# Minibinder variants against dephosphorylated heptaprenylglyceryl phosphate O-acetyltransferase

The target was dephosphorylated heptaprenylglyceryl phosphate O-acetyltransferase, or a domain of it.

Target sequence: MARRTDRYHVGTTNPLWHMYRTVSFFKVMWCFSIITIGRFSPSLRFKNAMYRTCLRMKIGDRTALALMVMPDTMFPERISIGSNTIIGFNTTILCHEYLTTEYRIGNVTIGSDVLIGANVTILPGVTIGDGAVIGAGSVVHRDILPNERVSSQPLRRHEM

Starting binder: SDDDDLSPDEKEMAAVLGLLLSMLDILGDEKMTFNVAKEFSKEMSPKSAIREAKRFLKKAKNPNIRAVVRDFLREEYGVEAN

Computed backbone of the complex, before any changes:
Amino acid sequence: MARRTDRYHVGTTNPLWHMYRTVSFFKVMWCFSIITIGRFSPSLRFKNAMYRTCLRMKIGDRTALALMVMPDTMFPERISIGSNTIIGFNTTILCHEYLTTEYRIGNVTIGSDVLIGANVTILPGVTIGDGAVIGAGSVVHRDILPNERVSSQPLRRHEM
Amino acid sequence: SDDDDLSPDEKEMAAVLGLLLSMLDILGDEKMTFNVAKEFSKEMSPKSAIREAKRFLKKAKNPNIRAVVRDFLREEYGVEAN
Repeated sequence: MARRTDRYHVGTTNPLWHMYRTVSFFKVMWCFSIITIGRFSPSLRFKNAMYRTCLRMKIGDRTALALMVMPDTMFPERISIGSNTIIGFNTTILCHEYLTTEYRIGNVTIGSDVLIGANVTILPGVTIGDGAVIGAGSVVHRDILPNERVSSQPLRRHEM
Repeated sequence: SDDDDLSPDEKEMAAVLGLLLSMLDILGDEKMTFNVAKEFSKEMSPKSAIREAKRFLKKAKNPNIRAVVRDFLREEYGVEAN
């Protein structure tokens, strides 16, 4: 199932060299600064307050963002997270993908009571349903149904 | 000293508010300044929030941002500030 992204083709130069034609330099500097303050802080309270106000992220009550969580640095306002959700250590939430011949922009919607493990990468244009459980190290590249439990690479036992 | 000692979390909240207000003083975004003040006041004690806002007002340079913070203190806490 295709992710819900807006796609833009570019010429012969990859779009990172032209990124400030699509997003303000000052917005990127601001977002990066706010995220830098927040991702190194163990305090759950001020992170939610700061991200809601300074990044315009939609974050429900009692949601916990662990250390090193990386919201999208260009379009954090496209992130919506429900209530009582846990975003695990060092998880990245992407709302943009800059490729060699195109770039893509999409929303990320995460429901309530979701458990997202450590070191997860969430790609643009996905919805994670309420109560879902995402295993550590996963790459979320499709919608996740409510209460669905997923992981990308389960541990394999090597037998003799 | 016990009553006036803030928890590590409360000390971090106060420091971050001060930093954000200083950055907003430069940026000049009145709406964001009000939203920051409003949201942080929900998570801070009135004493701590008033102290940080007053500290900011002593050094702030942007008259529009100063007005937002001064008006917030009056409306939220009934506090008049210079």

All structures and effects on binding described here were computed, and none was measured.

## Around the target's R45 and F46

The first step, D9P+L19K+F40M, scored far below the starting design. On binder helix 1, D9 had formed a hydrogen bond to target S43 and a salt bridge with R45, while L19 rested on target I37. On helix 2, F40 had covered the target's F46, A49 and M50. The variant could not be placed reliably, but proline removed the acid and lysine brought a charge to a nonpolar contact, either of which could have been costly.

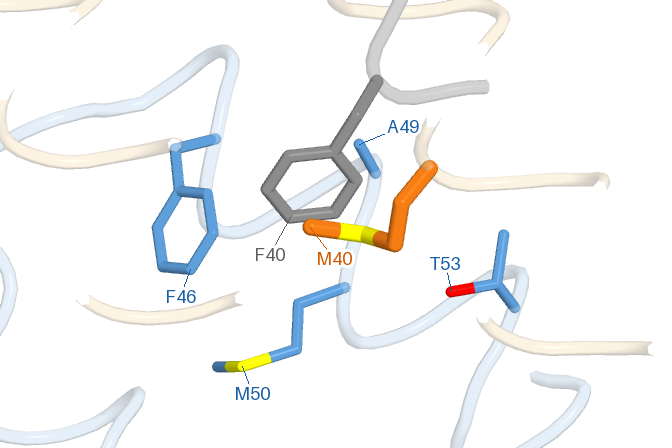
F40M beside target F46, A49, M50 and T53, with the old side chain gray, the new one orange and target residues blue. Each close-up shows one of several predicted models, with close polar atoms joined by dashes; the discussion ignores those that don't recur across predictions.

N35T+E39V+E43D, all on helix 2, was predicted to be very damaging. Binder N35 had leaned on target T53, E39 had lain across target A49 and T53 while pairing with R52, and E43 had grazed target R45. No dependable pose emerged. Valine cannot make a salt bridge, so E39V was a reasonable suspect, though it was not tested separately.

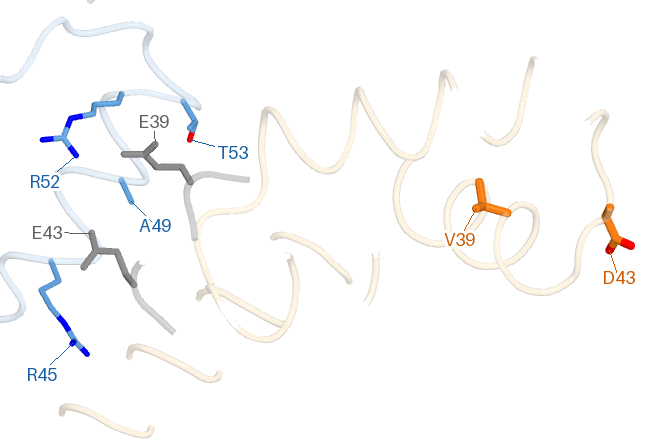
E39V and E43D, overlaid on the earlier pose, near target R45, A49, R52 and T53.

Next came D9E+A53S, which was expected to hurt. Glutamate kept the charge that binder D9 had offered to target S43 and R45, but on a longer arm. Binder A53, on helix 3, had no consistent contact with the target. The new complex was uncertain, and the old contacts did not reveal which mutation mattered.

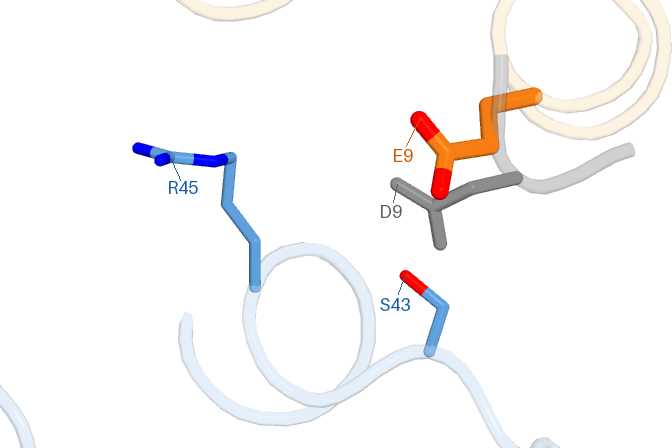
D9E next to the target's S43 and R45.

M23G+E39D+F40L scored far below the start, which was still the running best. Glycine removed the side chain that had met target W30 and may have loosened helix 1. Aspartate shortened the reach toward target R52, and leucine offered less surface to target F46, A49 and M50. Trimming all three together may have been too much, although there was no trustworthy pose to check.

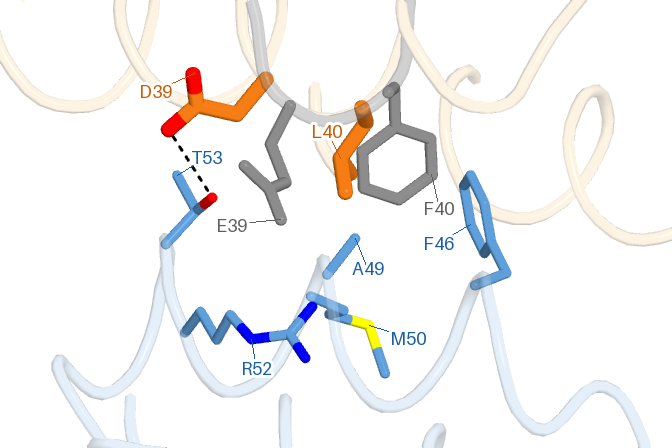
F40L and E39D with target F46, A49, M50, R52 and T53.

The step D9Y+M32N+F40W was predicted to be very harmful. Binder M32, on helix 2, had lain against target W30 and C54, a largely nonpolar spot that would seem a poor home for asparagine. Tyrosine gave up the charge facing target R45, and tryptophan needed more room beside target F46. With the binding mode unresolved, these remained possible causes only.

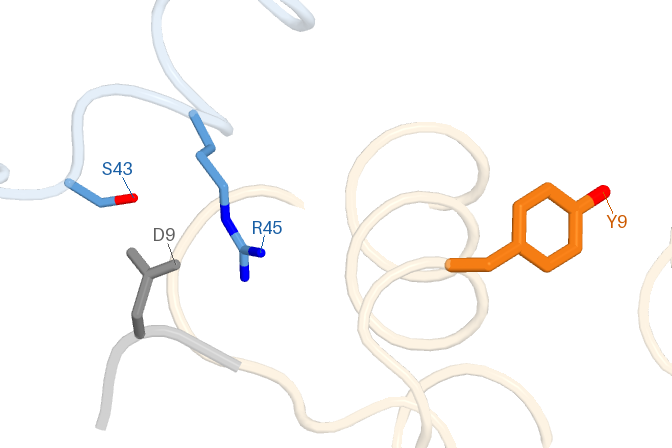
D9Y, superimposed on the earlier pose, by target S43 and R45.

E10W+E12D was expected to hurt badly. Binder E10 had no lasting partner on the target, whereas E12 had hydrogen-bonded to target S41 and touched F46. The shorter aspartate might have missed both, and it also favors helices less than glutamate does. The variant found no convincing placement, so the tryptophan's part was unclear.

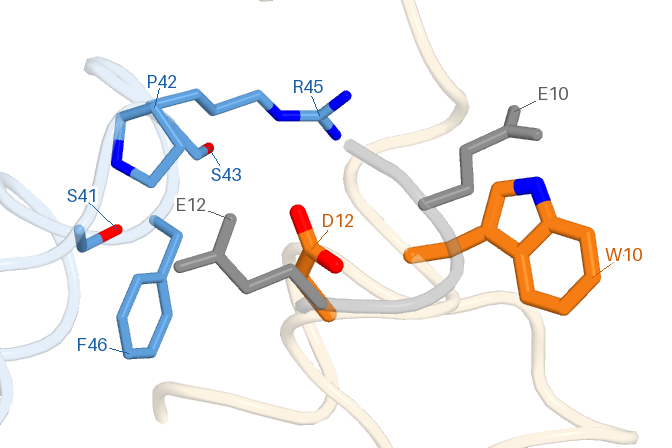
E12D and E10W near target S41, P42, S43, R45 and F46.

## Along the target helices, from W30 to R56

V16F+N35D scored far above the start and became the running best. On helix 1, F16 met target F46 as valine had, now with an aromatic ring. On helix 2, D35 kept the contact with target T53 and added a salt bridge to R56. That charge pair was a plausible source of the gain, but its share could not be separated from the ring's. The gain came even though binder K31 now sat near the similarly charged target R56, and binder E12 and L19 eased away from target F46 and I37, respectively.

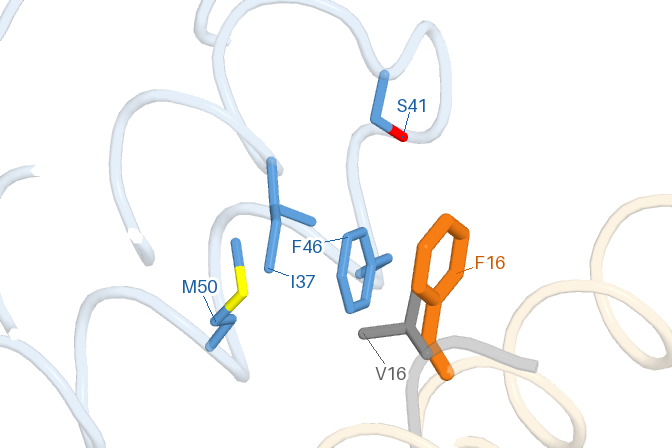
V16F among target I37, S41, F46 and M50.

On that new background, F16L+L27A+F40N was predicted to be severely damaging. Both binder rings that had met target F46 were gone, one replaced by a polar amide, and alanine cut back the side chain that had reached target W30. Loss of hydrophobic cover was the likely cause, though the variant's position on the target was too uncertain to confirm it.

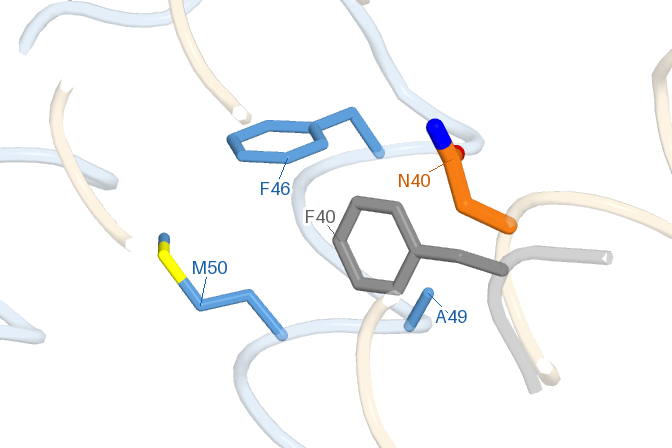
F40N facing target F46, A49 and M50.

E12Q+M23S+E43L scored below the running best. Binder E12 had only skimmed target S41 and S43, and Q12 held no regular contact. S23 lost methionine's hold on target W30 and I37, while L43 lay against target R45 without the salt bridge that E43 had by then formed. The rest of helix 1 adjusted too: F16 gained target M50, L20 traded M50 for W30, and M13 and L24 lost target R45 and W30, respectively. The new contacts apparently did not repay the losses.

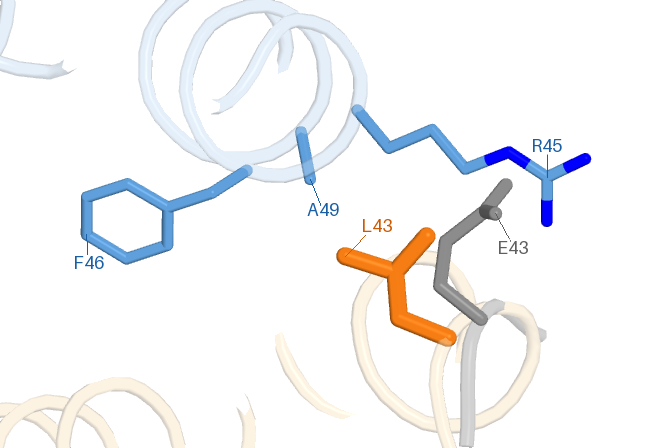
E43L alongside target R45, F46 and A49.

With L19Y+D35A, the predicted effect was very harmful. Alanine removed the acid that had paired with target R56 and rested on T53. Tyrosine put a large ring where binder L19 had only brushed target I37. No reliable complex was obtained, so the result fitted a useful role for D35 without proving one.

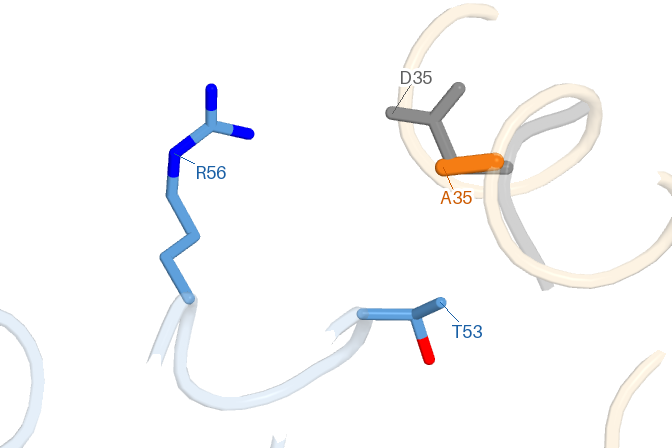
D35A opposite target T53 and R56.

L24K+L27T was expected to hurt greatly. Both helix 1 leucines had lain against target W30, whose broad indole ring suits nonpolar neighbors. A charged lysine and a small, polar threonine probably covered it poorly, and the variant had no well-defined pose.

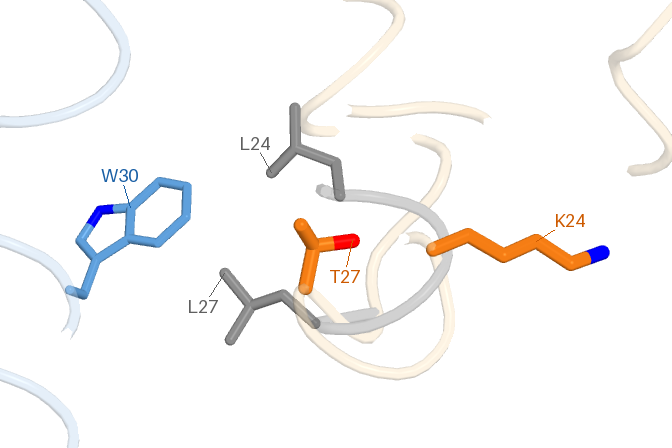
L27T and L24K around target W30.

M23F+K31A scored far below the running best. F23 still met target W30 but lacked methionine's contact with I37, and binder L20 and L24 came off target M50 and W30, respectively. The rigid ring may have fitted less well than a flexible chain and displaced its neighbors. A31 removed the like charge near target R56, and binder E39 settled against target R52, but any benefit from those changes was outweighed.

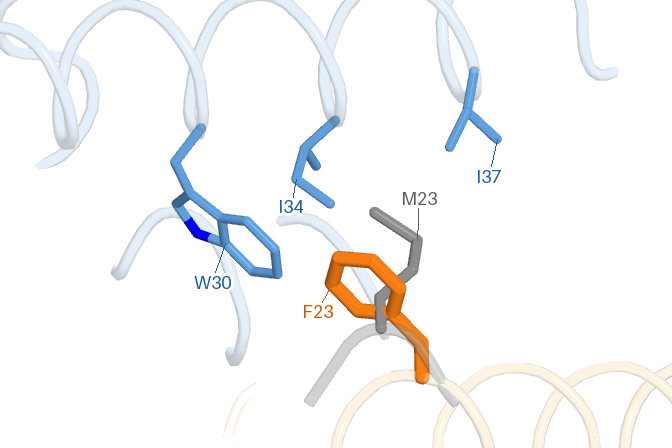
M23F with target W30, I34 and I37.

## The middle of helix 1 and the target's I37 and F46

F16G+F40L was predicted to be advantageous, and both mutations entered the running best. Each gave up some direct contact: G16 hardly reached target F46, and L40 kept target F46 and A49 but lost M50. In return, binder E12 came to rest on target S43, L19 returned to target I37, and L20 reached target F46. Removing bulk may have let helix 1 sit more snugly. F40L had also been part of a much poorer variant earlier, a reminder that a combined result says little about each mutation.

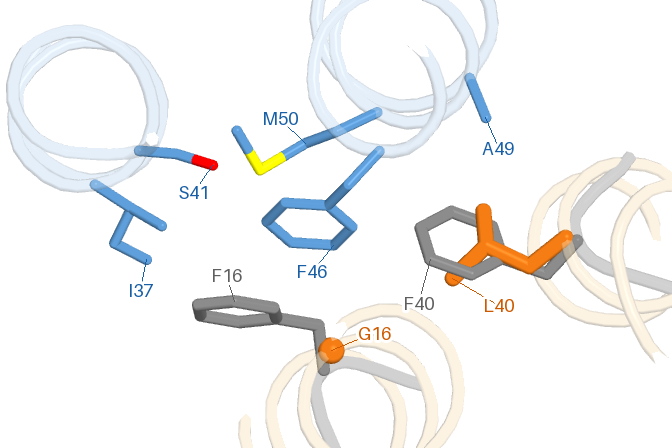
F40L and F16G amid target I37, S41, F46, A49 and M50.

The following step, G16N+L19E, was predicted to be highly damaging. N16 restored a contact with target F46, but E19 no longer held target I37, and binder E12 and L20 lost their packing against target S43 and C54, respectively. A carboxylate is a poor partner for isoleucine, and a polar amide beside the target's ring may have offered little in exchange.

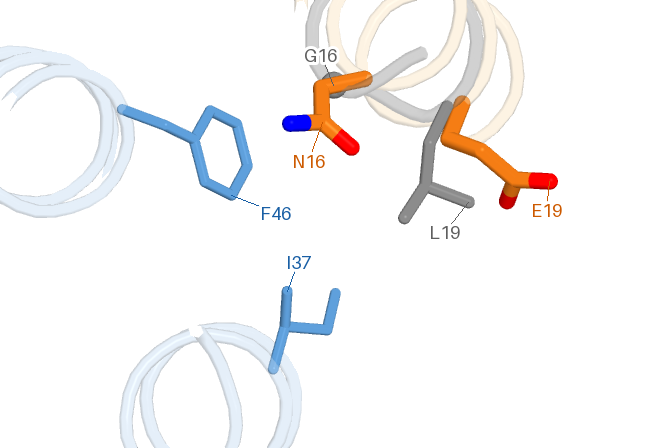
G16N and L19E near target I37 and F46.

M13A+L19V scored below the running best. Binder M13 had stretched across target R45 and F46, whereas alanine only just reached F46. Valine likewise kept just a glancing contact with target I37. Binder E12 picked up target F46, but D9 lost its salt bridge to target R45. Both replacements were still nonpolar, which suggested that length mattered at one or both positions.

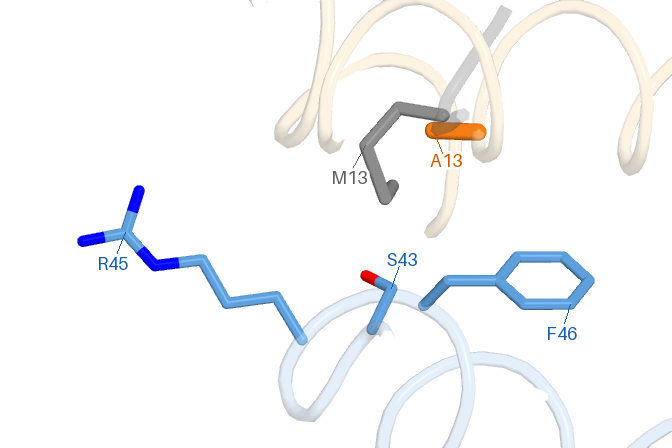
M13A by target S43, R45 and F46.

## The target's W30 and the face of helix 2

L27I+V36Y was expected to hurt severely. Binder L27 had rested on target W30, and V36 had lightly touched target T53 and C54. Tyrosine may have been too large for that space, while isoleucine, which branches next to the backbone, may have suited the helix or the tryptophan less well. Without a credible pose, neither explanation could be preferred.

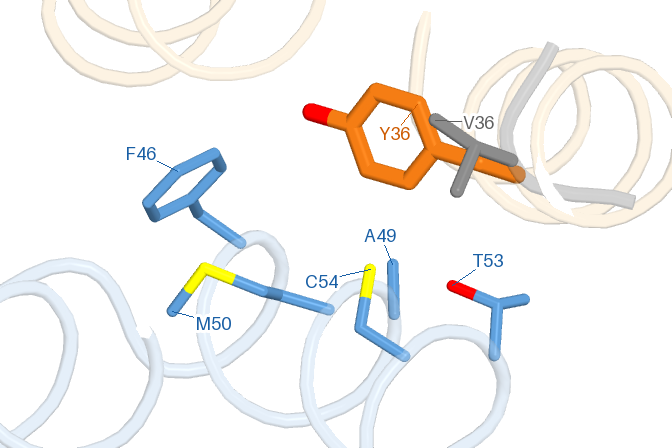
V36Y with target F46, A49, M50, T53 and C54.

D9E+L27M+L40F was predicted to be helpful, and all three mutations were kept. M27 held target W30 and extended to F26, as a long, flexible side chain can. Restoring F40 recovered target M50 alongside F46 and A49, this time with glycine at binder position 16. E9 lost the salt bridge and only grazed target R45, and binder L20 left target F46. The added nonpolar contacts probably outweighed those losses, so D9E may simply have been carried along.

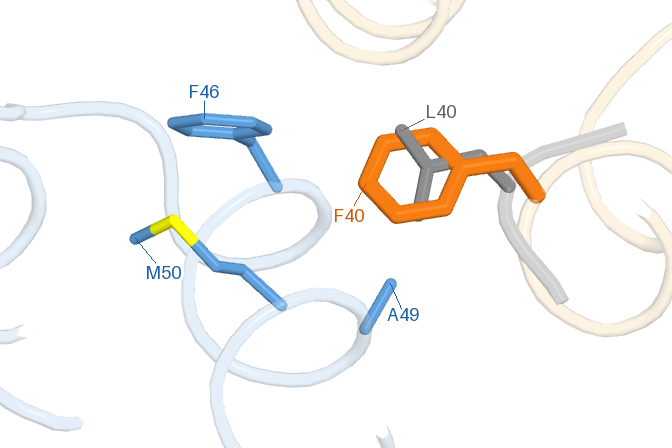
L40F against target F46, A49 and M50.

## The interface as a whole

The best design overall scored far above the start and differed from it by D9E+V16G+L27M+N35D.

Final binder: SDDDDLSPEEKEMAAGLGLLLSMLDIMGDEKMTFDVAKEFSKEMSPKSAIREAKRFLKKAKNPNIRAVVRDFLREEYGVEAN

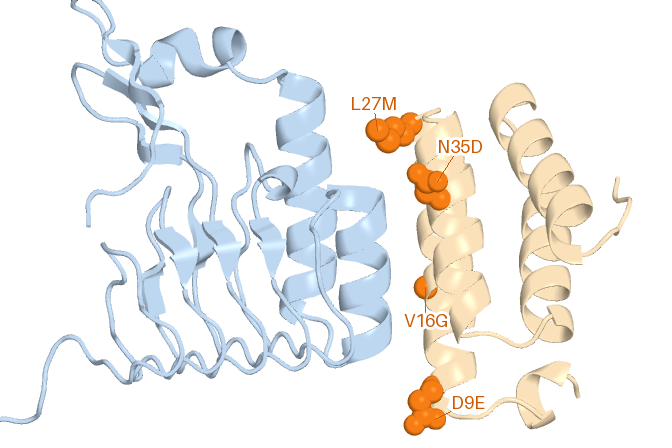
The final complex, with the target pale blue, the binder pale orange and side chains that differ from the start shown as orange spheres.

The predictions favor a nonpolar face shared by two binder helices. M23, L24, M27 and M32 gather around target W30, with M27 also reaching F26. Binder L19 and M23 cover target I37, L20 lies on target M50 and C54, and M13 and F40 meet target F46. Leucine and methionine suit most of these sites. Position 40 made broader contact as phenylalanine, though leucine also appeared in an improved design. Position 16 appeared in improved designs as both phenylalanine and glycine, so its best size probably depends on its neighbors.

At the edge, the predictions favor acids along helix 2, with D35, E39 and E43 facing the target's R56, R52 and R45, respectively. Binder E12 adds a hydrogen bond to target S43, while a salt bridge from position 9 was not needed in the best design.

The changes to avoid, judging from mutations made in combination, are polar or charged residues in the nonpolar face, shorter side chains at binder positions 13, 19 and 23, large rings at 19, 23 and 36, and removal of the helix 2 acids that face the target's arginines.